The target was protein TonB from Oxalobacteraceae.

Target sequence: MMNAKIRASLYCVSAIMLAACTNKLAETPAPPATTPDATSTAATLDDYKRALAQRIVAVNSTQVYVGRPQALLRAVIVLKYFVNADGQLLRADVLRTNRDRKAEATALAALRRAAPFPKPDSRFLRRGEVELAESWLFNDDGRFQLRSVAEQQMDE

Starting minibinder sequence: DAEVERALAAFARDVRATFRETGDLERAVLAHIYEVLRFPSGDKERILEKFLAGRMPAGLSPRERRILNRLHRTMIELIVELLSPEQ

Predicted starting complex, target first:
Amino acid sequence: MMNAKIRASLYCVSAIMLAACTNKLAETPAPPATTPDATSTAATLDDYKRALAQRIVAVNSTQVYVGRPQALLRAVIVLKYFVNADGQLLRADVLRTNRDRKAEATALAALRRAAPFPKPDSRFLRRGEVELAESWLFNDDGRFQLRSVAEQQMDE
Amino acid sequence: DAEVERALAAFARDVRATFRETGDLERAVLAHIYEVLRFPSGDKERILEKFLAGRMPAGLSPRERRILNRLHRTMIELIVELLSPEQ
């Protein structure tokens, strides 16, 4: 008595498909190009200062820490800076410093990178300029946050 | 809350005085900060550790969280005043 054995075809599929190994991950779409607002809509000088601080943080995001500053900061640098009617940074002075030279350089560079700023409302100008002050609050890791931004976060 | 405001004003005054005498801001803060951290909801040492790191401790009441936020603002004001004098 002979049973026909049907063997299932067990082929090792050795299709050698050498896929080029690309290390490209699925690319996230680039964020849309943003054009700075040419003129600020801020109603008060304090609101204008906050808008400038938010721009400084946005432009320098890789050097800015997320969340609250440390309560005992590594460095504090206070800059005084002047913006003209066209939103251009005219000059900046170190008003206060704990003498951390690297933090001073970082603060000045961060301010310069954020220029030009939104144009100030003419109400804020004195002799064609608006004077602003901002504090750079450095954590131990050398990243910073701006005081006017940090204070907004602590009001919540 | 007037009691909280008085406690923060006393803390700031005492920190300035101790810093003037010692030149050491961390020492000045640690000498006085526990008078503000009278929280029934938590361990003072754990609360302080998280606060100094810039974190909000879990398990605090809304009032206690508001006090820590006010203390944090007071700390920033003190540090800007005391550690970055005009050159």

All structures and binding changes reported here were predicted by computation, and none was observed experimentally.

The first swap in the binder, Ile76Tyr, seemed to enhance predicted affinity. In helix 4, isoleucine had rested against target Leu137, Arg147 and Met154. Tyrosine kept Leu137 and Met154, gave up Arg147, reached target Pro69 and formed a hydrogen bond to target Glu151, from which binder Arg73 withdrew. Binder Leu25 and Leu83 also gained contacts. A ring with a polar tip may have suited this partly nonpolar, partly charged surface. The mutant became the parent, the best design so far, on which further swaps were made.

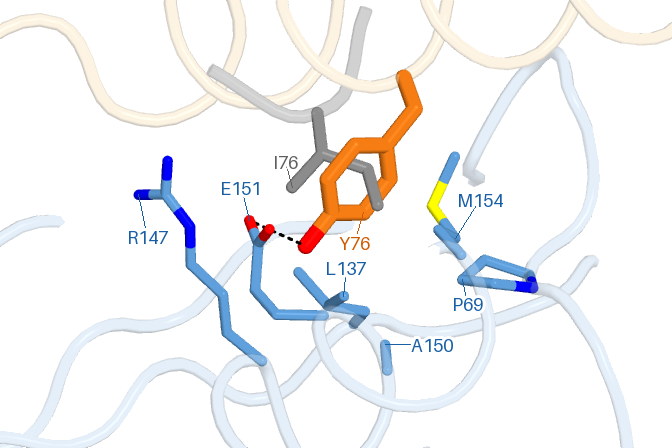
Ile76Tyr is shown with the old side chain in gray, the new one in orange and target residues, including Pro69, Leu137, Glu151 and Met154, in blue. Dashes in these pictures mark polar contacts in a single prediction; the description keeps to bonds found in a majority of the models.

Ser84Thr, in the loop after helix 4, was worth a look because it impaired modelled binding. Serine had touched target Val76, and threonine extended this contact to target Val78 and Arg96. The added contacts did not explain the decline, and the parent was kept.

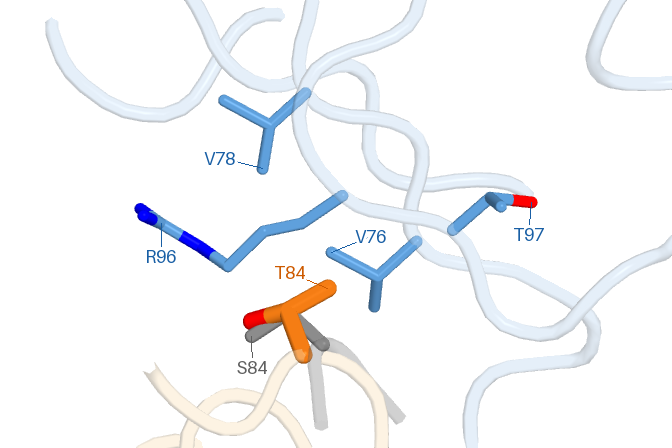
Ser84Thr is shown beside target Val76, Val78, Arg96 and Thr97.

Binding after Leu25Ala, Glu26Ser and Val80Met was predicted to be weaker. In helix 2, the alanine at 25 nearly lost touch with target Leu72, although the serine at 26 still met it. In helix 4, methionine settled against target Val76, Leu137 and Arg147, which valine had only grazed. Reduced cover of Leu72 may have outweighed that gain, but the swaps were not tested separately.

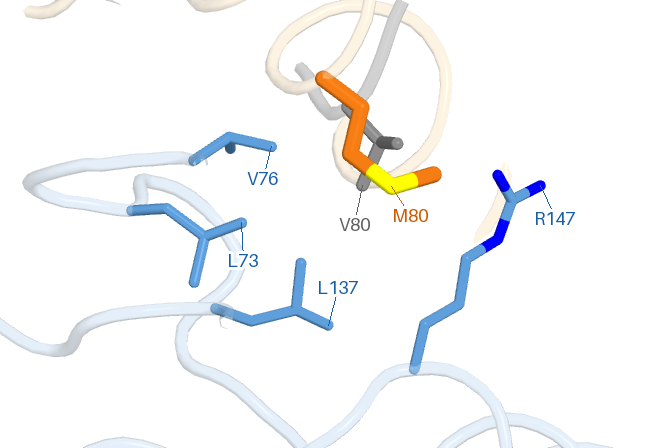
Val80Met is shown with target Leu73, Val76, Leu137 and Arg147.

Ile79Tyr, in helix 4, appeared to diminish computed affinity. Both side chains lay against target Leu72 and Leu73, but the surrounding contacts changed. Binder Leu25, Tyr76 and Leu83 lost their packing with target Leu72, Pro69 and Leu73, respectively, while other contacts formed, including a hydrogen bond from binder His72 to target Arg68. The bulky ring may have been accommodated at its neighbours' expense.

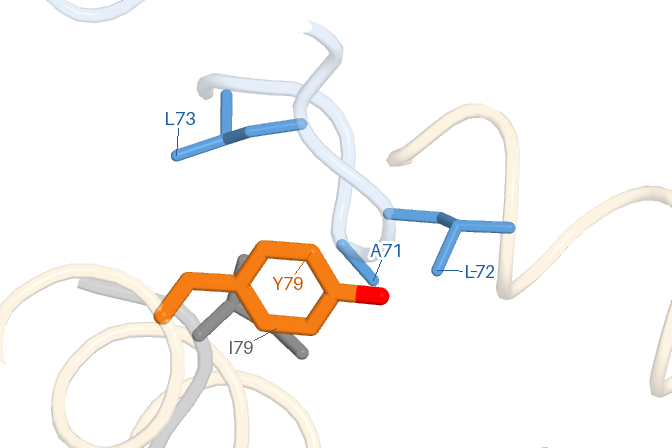
Ile79Tyr is shown next to target Ala71, Leu72 and Leu73.

Arg73Phe, also in helix 4, greatly impaired predicted binding to the target. Arginine had contacted target Met154, and phenylalanine added target Arg147 and Glu151. However, the binder shifted on the target, and its Tyr76 lost the hydrogen bond to Glu151, although its Glu77 gained a salt bridge to Arg147. Removing a positive charge near the acidic target residues Glu151 and Asp155 was a plausible cause of the loss.

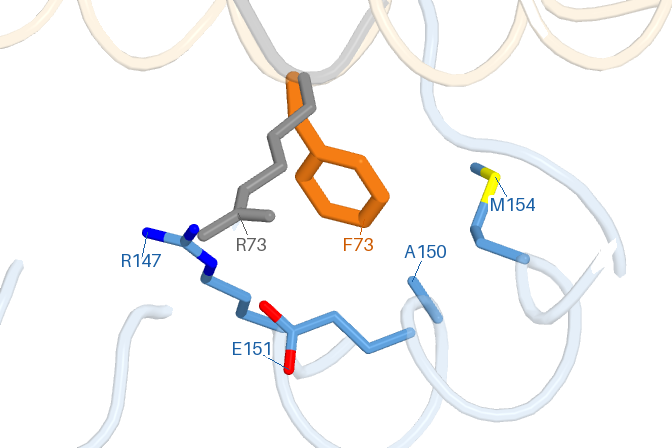
Arg73Phe is shown with target Arg147, Ala150, Glu151 and Met154, with the old binder laid onto the new pose.

Modelled binding after Phe51Met was far weaker. The phenylalanine in helix 3 had packed against target Ala71, whereas methionine scarcely reached it. With no other contact changes evident, the result suggested that a broad, rigid ring covered this small target residue much better than a flexible chain could.

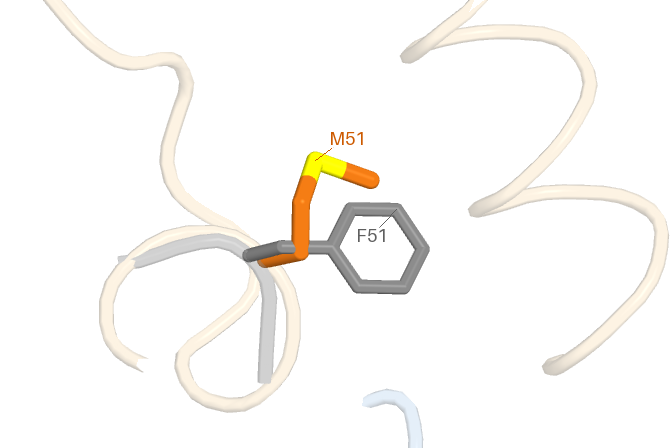
Phe51Met is shown with the old binder laid onto the new pose and no target residue close enough to be drawn.

Leu52Tyr, at the next position in helix 3, seemed to lower predicted affinity. In the parent, leucine only brushed target Gln70, Ala71 and Leu72. The mutant formed a hydrogen bond between its backbone at 52 and that of Ala71, an interaction that did not involve the new ring. These contacts left the decline unexplained.

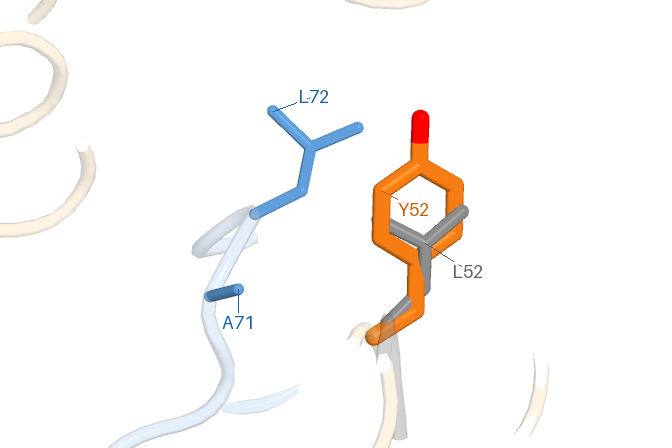
Leu52Tyr is shown beside target Ala71 and Leu72.

The mutant combining Leu25Ser, Tyr76Ala and Glu86Asp was notable for a large drop in computed binding. Serine at 25 hardly touched target Leu72. Alanine at 76 retained only target Met154, giving up Pro69, Leu137 and the hydrogen bond to Glu151. In the binder's terminal loop, Glu86 had formed a salt bridge with target Arg96, which the shorter aspartate did not keep. Each swap shortened a side chain and cost contact, so none could be blamed alone.

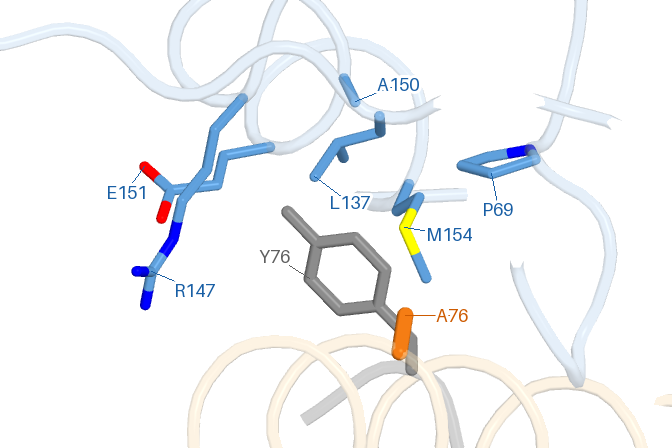
Tyr76Ala is shown among target residues including Pro69, Leu137, Glu151 and Met154.

Binding after Glu26Gln, Phe51Met and Leu52Phe was expected to be far weaker. Glutamine preserved the contact with target Leu72, and phenylalanine at 52 sat more closely against target Ala71 and Leu72 than leucine had. Methionine at 51 again fell almost out of reach of Ala71. Because Phe51Met had caused a large loss by itself, it was probably enough to account for this one, and a ring at the adjacent position did not rescue the mutant.

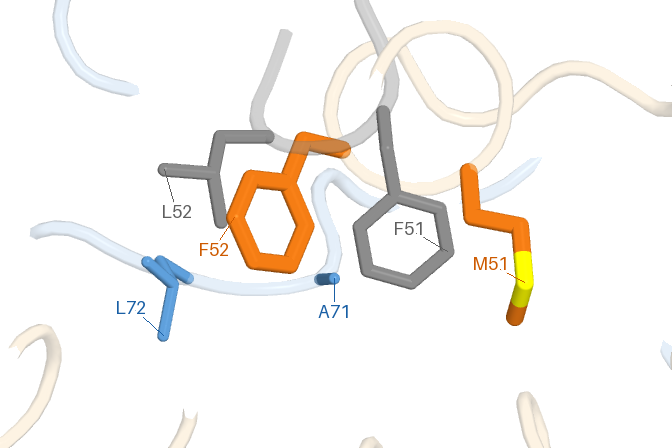
Leu52Phe and Phe51Met are shown with target Ala71 and Leu72.

Ile79Met seemed to enhance modelled affinity. Like isoleucine, methionine lay against target Leu72 and Leu73, and the only change elsewhere was looser contact between binder Leu25 and target Leu72. An unbranched, flexible chain may have fitted beside these leucines more easily than isoleucine or tyrosine, although the contacts alone did not explain the gain. This mutant, carrying Tyr76 and Met79, became the parent.

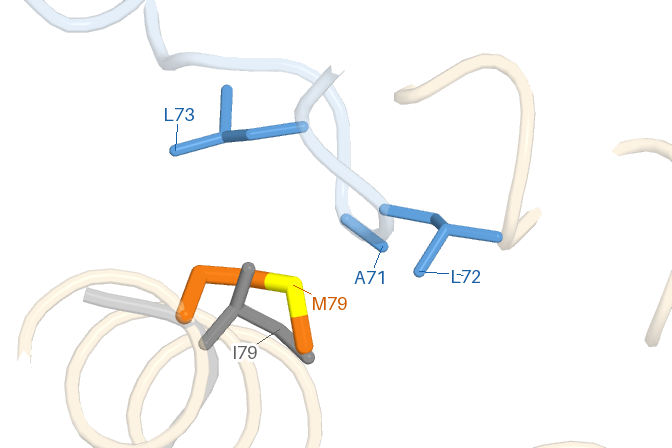
Ile79Met is shown next to target Ala71, Leu72 and Leu73.

Together, Leu25Val, Glu26Trp and Phe51Leu severely impaired predicted binding. Valine at 25 lost even the faint contact that leucine had made with target Leu72. Tryptophan stayed against Leu72 and added a hydrogen bond to the backbone of target Leu73. Leucine at 51 only skimmed target Ala71, much as methionine had. This was consistent with a need for the phenylalanine ring, though the helix 2 swaps may also have contributed.

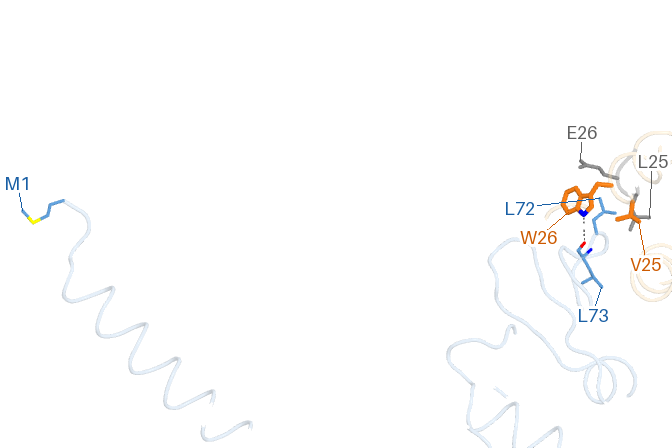
Glu26Trp and Leu25Val are shown with target Met1, Leu72 and Leu73.

Computed binding after Ser61Thr was about the same. Neither side chain at this binder loop position made lasting contact with the target, so a conservative swap presumably had little to disturb. The parent retained serine.

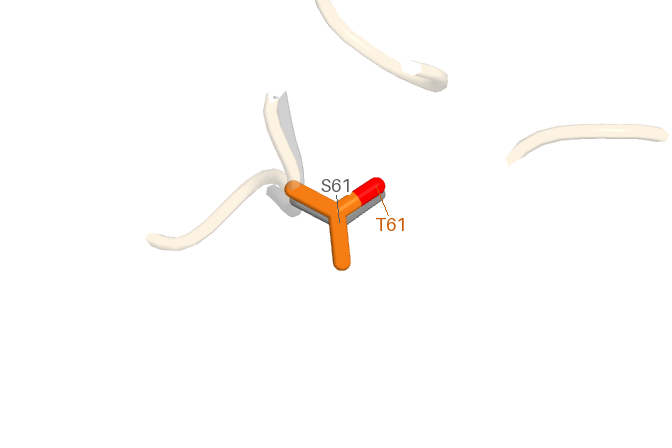
Ser61Thr is shown with no target residue near enough to be drawn.

Ser84Thr, now made in the parent carrying Met79, again appeared to diminish predicted affinity. Serine had touched target Val76 and made a backbone hydrogen bond to target Arg96. Threonine packed against target Val76, Val78 and Arg96 but lacked that bond, and binder Leu83 lost contact with target Ala75. The branched side chain may have seated the loop less well in this parent.

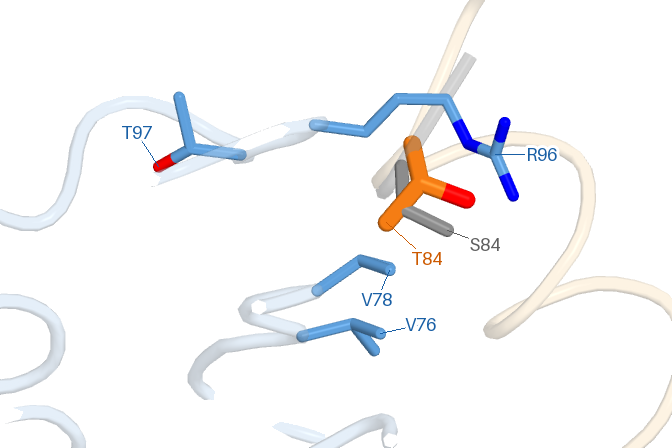
Ser84Thr is shown with target Val76, Val78, Arg96 and Thr97.

Binding after Tyr76Ile, Met79Asp and Ser84Thr was predicted to be stronger. Isoleucine at 76 gave up the hydrogen bond to target Glu151 and resumed its original contacts with target Leu137, Arg147 and Met154. Aspartate at 79 left target Leu72 but stayed against Leu73 and hydrogen-bonded to its backbone, as a carboxylate can with an exposed amide NH. Threonine at 84 contacted target Val76, Arg96, Thr97 and Asn98, and this time it both kept the backbone hydrogen bond to Arg96 and bonded to it through its side chain.

Tyrosine had earlier outperformed isoleucine at 76, and Ser84Thr alone had twice been unfavourable. The gain could therefore have come from Asp79 or from a better joint fit of helix 4 and its loop, and no mutant separated these possibilities. All three swaps were carried into the new parent.

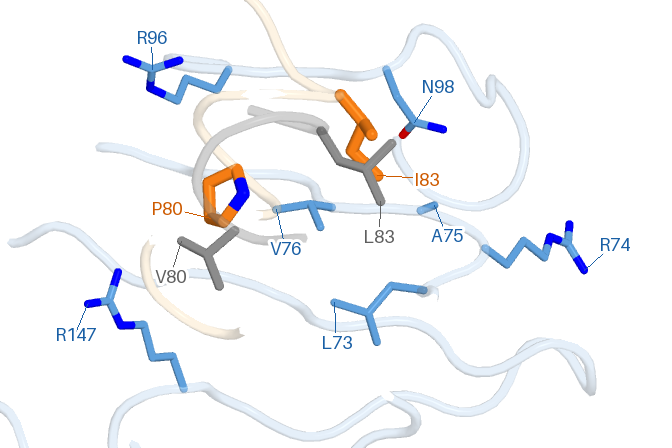
Leu83Ile and Val80Pro are shown with target residues including Leu73, Ala75, Val76, Asn98 and Arg147.

Those two swaps, Leu83Ile and Val80Pro, had been tested together with Met75Phe immediately before that change of parent, in the design carrying Tyr76 and Met79, and the combination had impaired modelled binding. All three lay in helix 4. Phenylalanine at 75 kept target Ala71 but lost Leu72, and proline at 80 exchanged target Arg147 for Val76. Isoleucine at 83 lost target Leu73 and Ala75 and the backbone hydrogen bond with target Asn98. Binder His72 and Tyr76 also lost hydrogen bonds. Proline may have distorted the helix, but its effect was not isolated, and none of these swaps was kept.

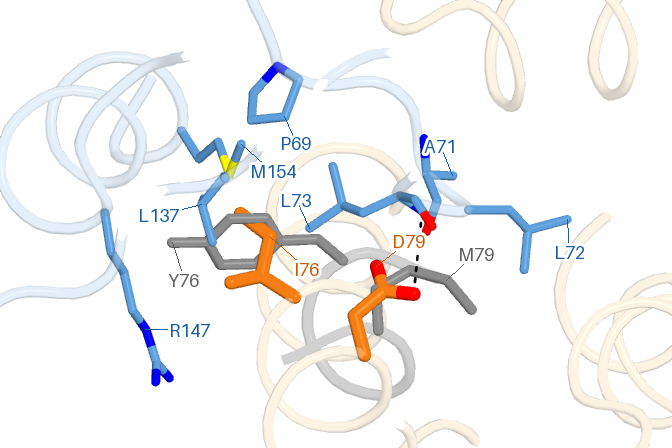
Tyr76Ile and Met79Asp are shown with target residues including Leu72, Leu73, Leu137, Arg147 and Met154.

Ile76Trp, made in the parent carrying Asp79 and Thr84, seemed to diminish computed affinity. Tryptophan kept target Leu137 and Met154, lost Arg147, spread onto target Arg68, Pro69, Leu73 and Ala150, and hydrogen-bonded to the backbone of target Gln70. Meanwhile, binder His72 lost its packing against target Pro69, and binder Arg73 lost its packing and hydrogen bond with target Glu151. The large ring may have displaced interactions worth more than those it added, and isoleucine was retained.

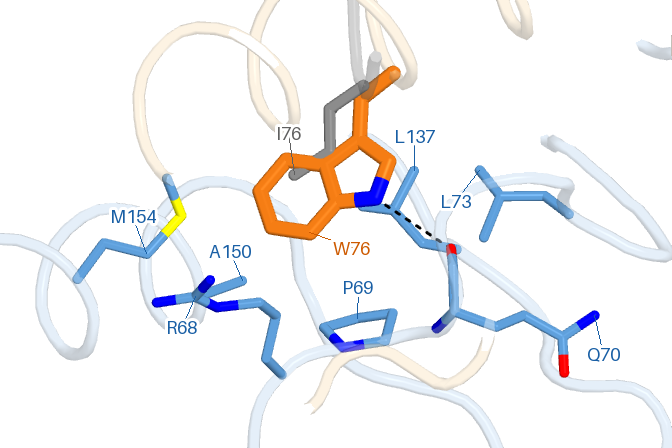
Ile76Trp is shown among target residues including Arg68, Pro69, Gln70, Leu137 and Met154.

The best design overall differed from the start only by Ile79Asp and Ser84Thr. It was predicted to bind far better than the starting design, and its interface was modelled with confidence.

Final sequence: DAEVERALAAFARDVRATFRETGDLERAVLAHIYEVLRFPSGDKERILEKFLAGRMPAGLSPRERRILNRLHRTMIELDVELLTPEQ

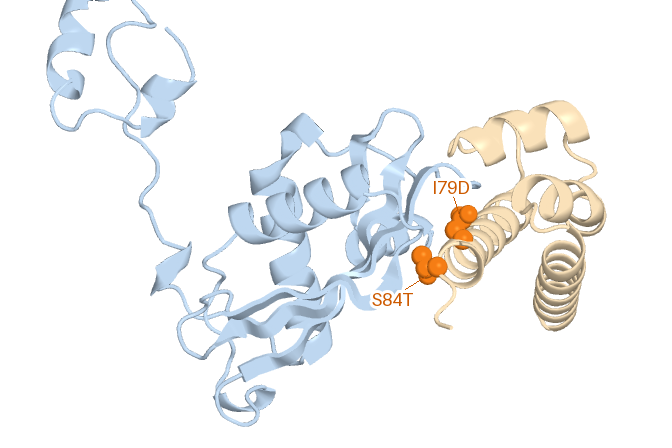
The final complex is shown with the target in pale blue, the binder in pale orange and the side chains that differ from the start as orange spheres.

Taken together, the predictions favoured a binder that covered target Ala71 and Leu72 with mostly nonpolar side chains and placed hydrogen-bonding groups along helix 4 and its loop. Binder Phe51 lay against Ala71, and every mutant lacking that ring fared far worse, while binder Leu25, Glu26, Val29 and Met75 surrounded Leu72. Binder Asn69 and His72 engaged target Arg68 and Met154, although neither was varied. Position 73 favoured arginine over phenylalanine, and in the final model it formed salt bridges with target Glu151 and Asp155.

Binder position 76 called for a substantial side chain against target Leu137 and Met154, with tyrosine favoured in the starting design and isoleucine serving in the final one. At 79, methionine was preferred to isoleucine, and the best combination used aspartate to bond with the backbone of target Leu73. Threonine at 84, facing target Arg96, appeared in an improved mutant only within that combination. The predictions argued against aromatic rings at 73 and 79, tyrosine at 52 and tryptophan at 76, and, less directly, against proline in helix 4 or shortening several interface side chains at once. Added contact alone was a poor guide, since several larger side chains touched more of the target yet lowered predicted affinity.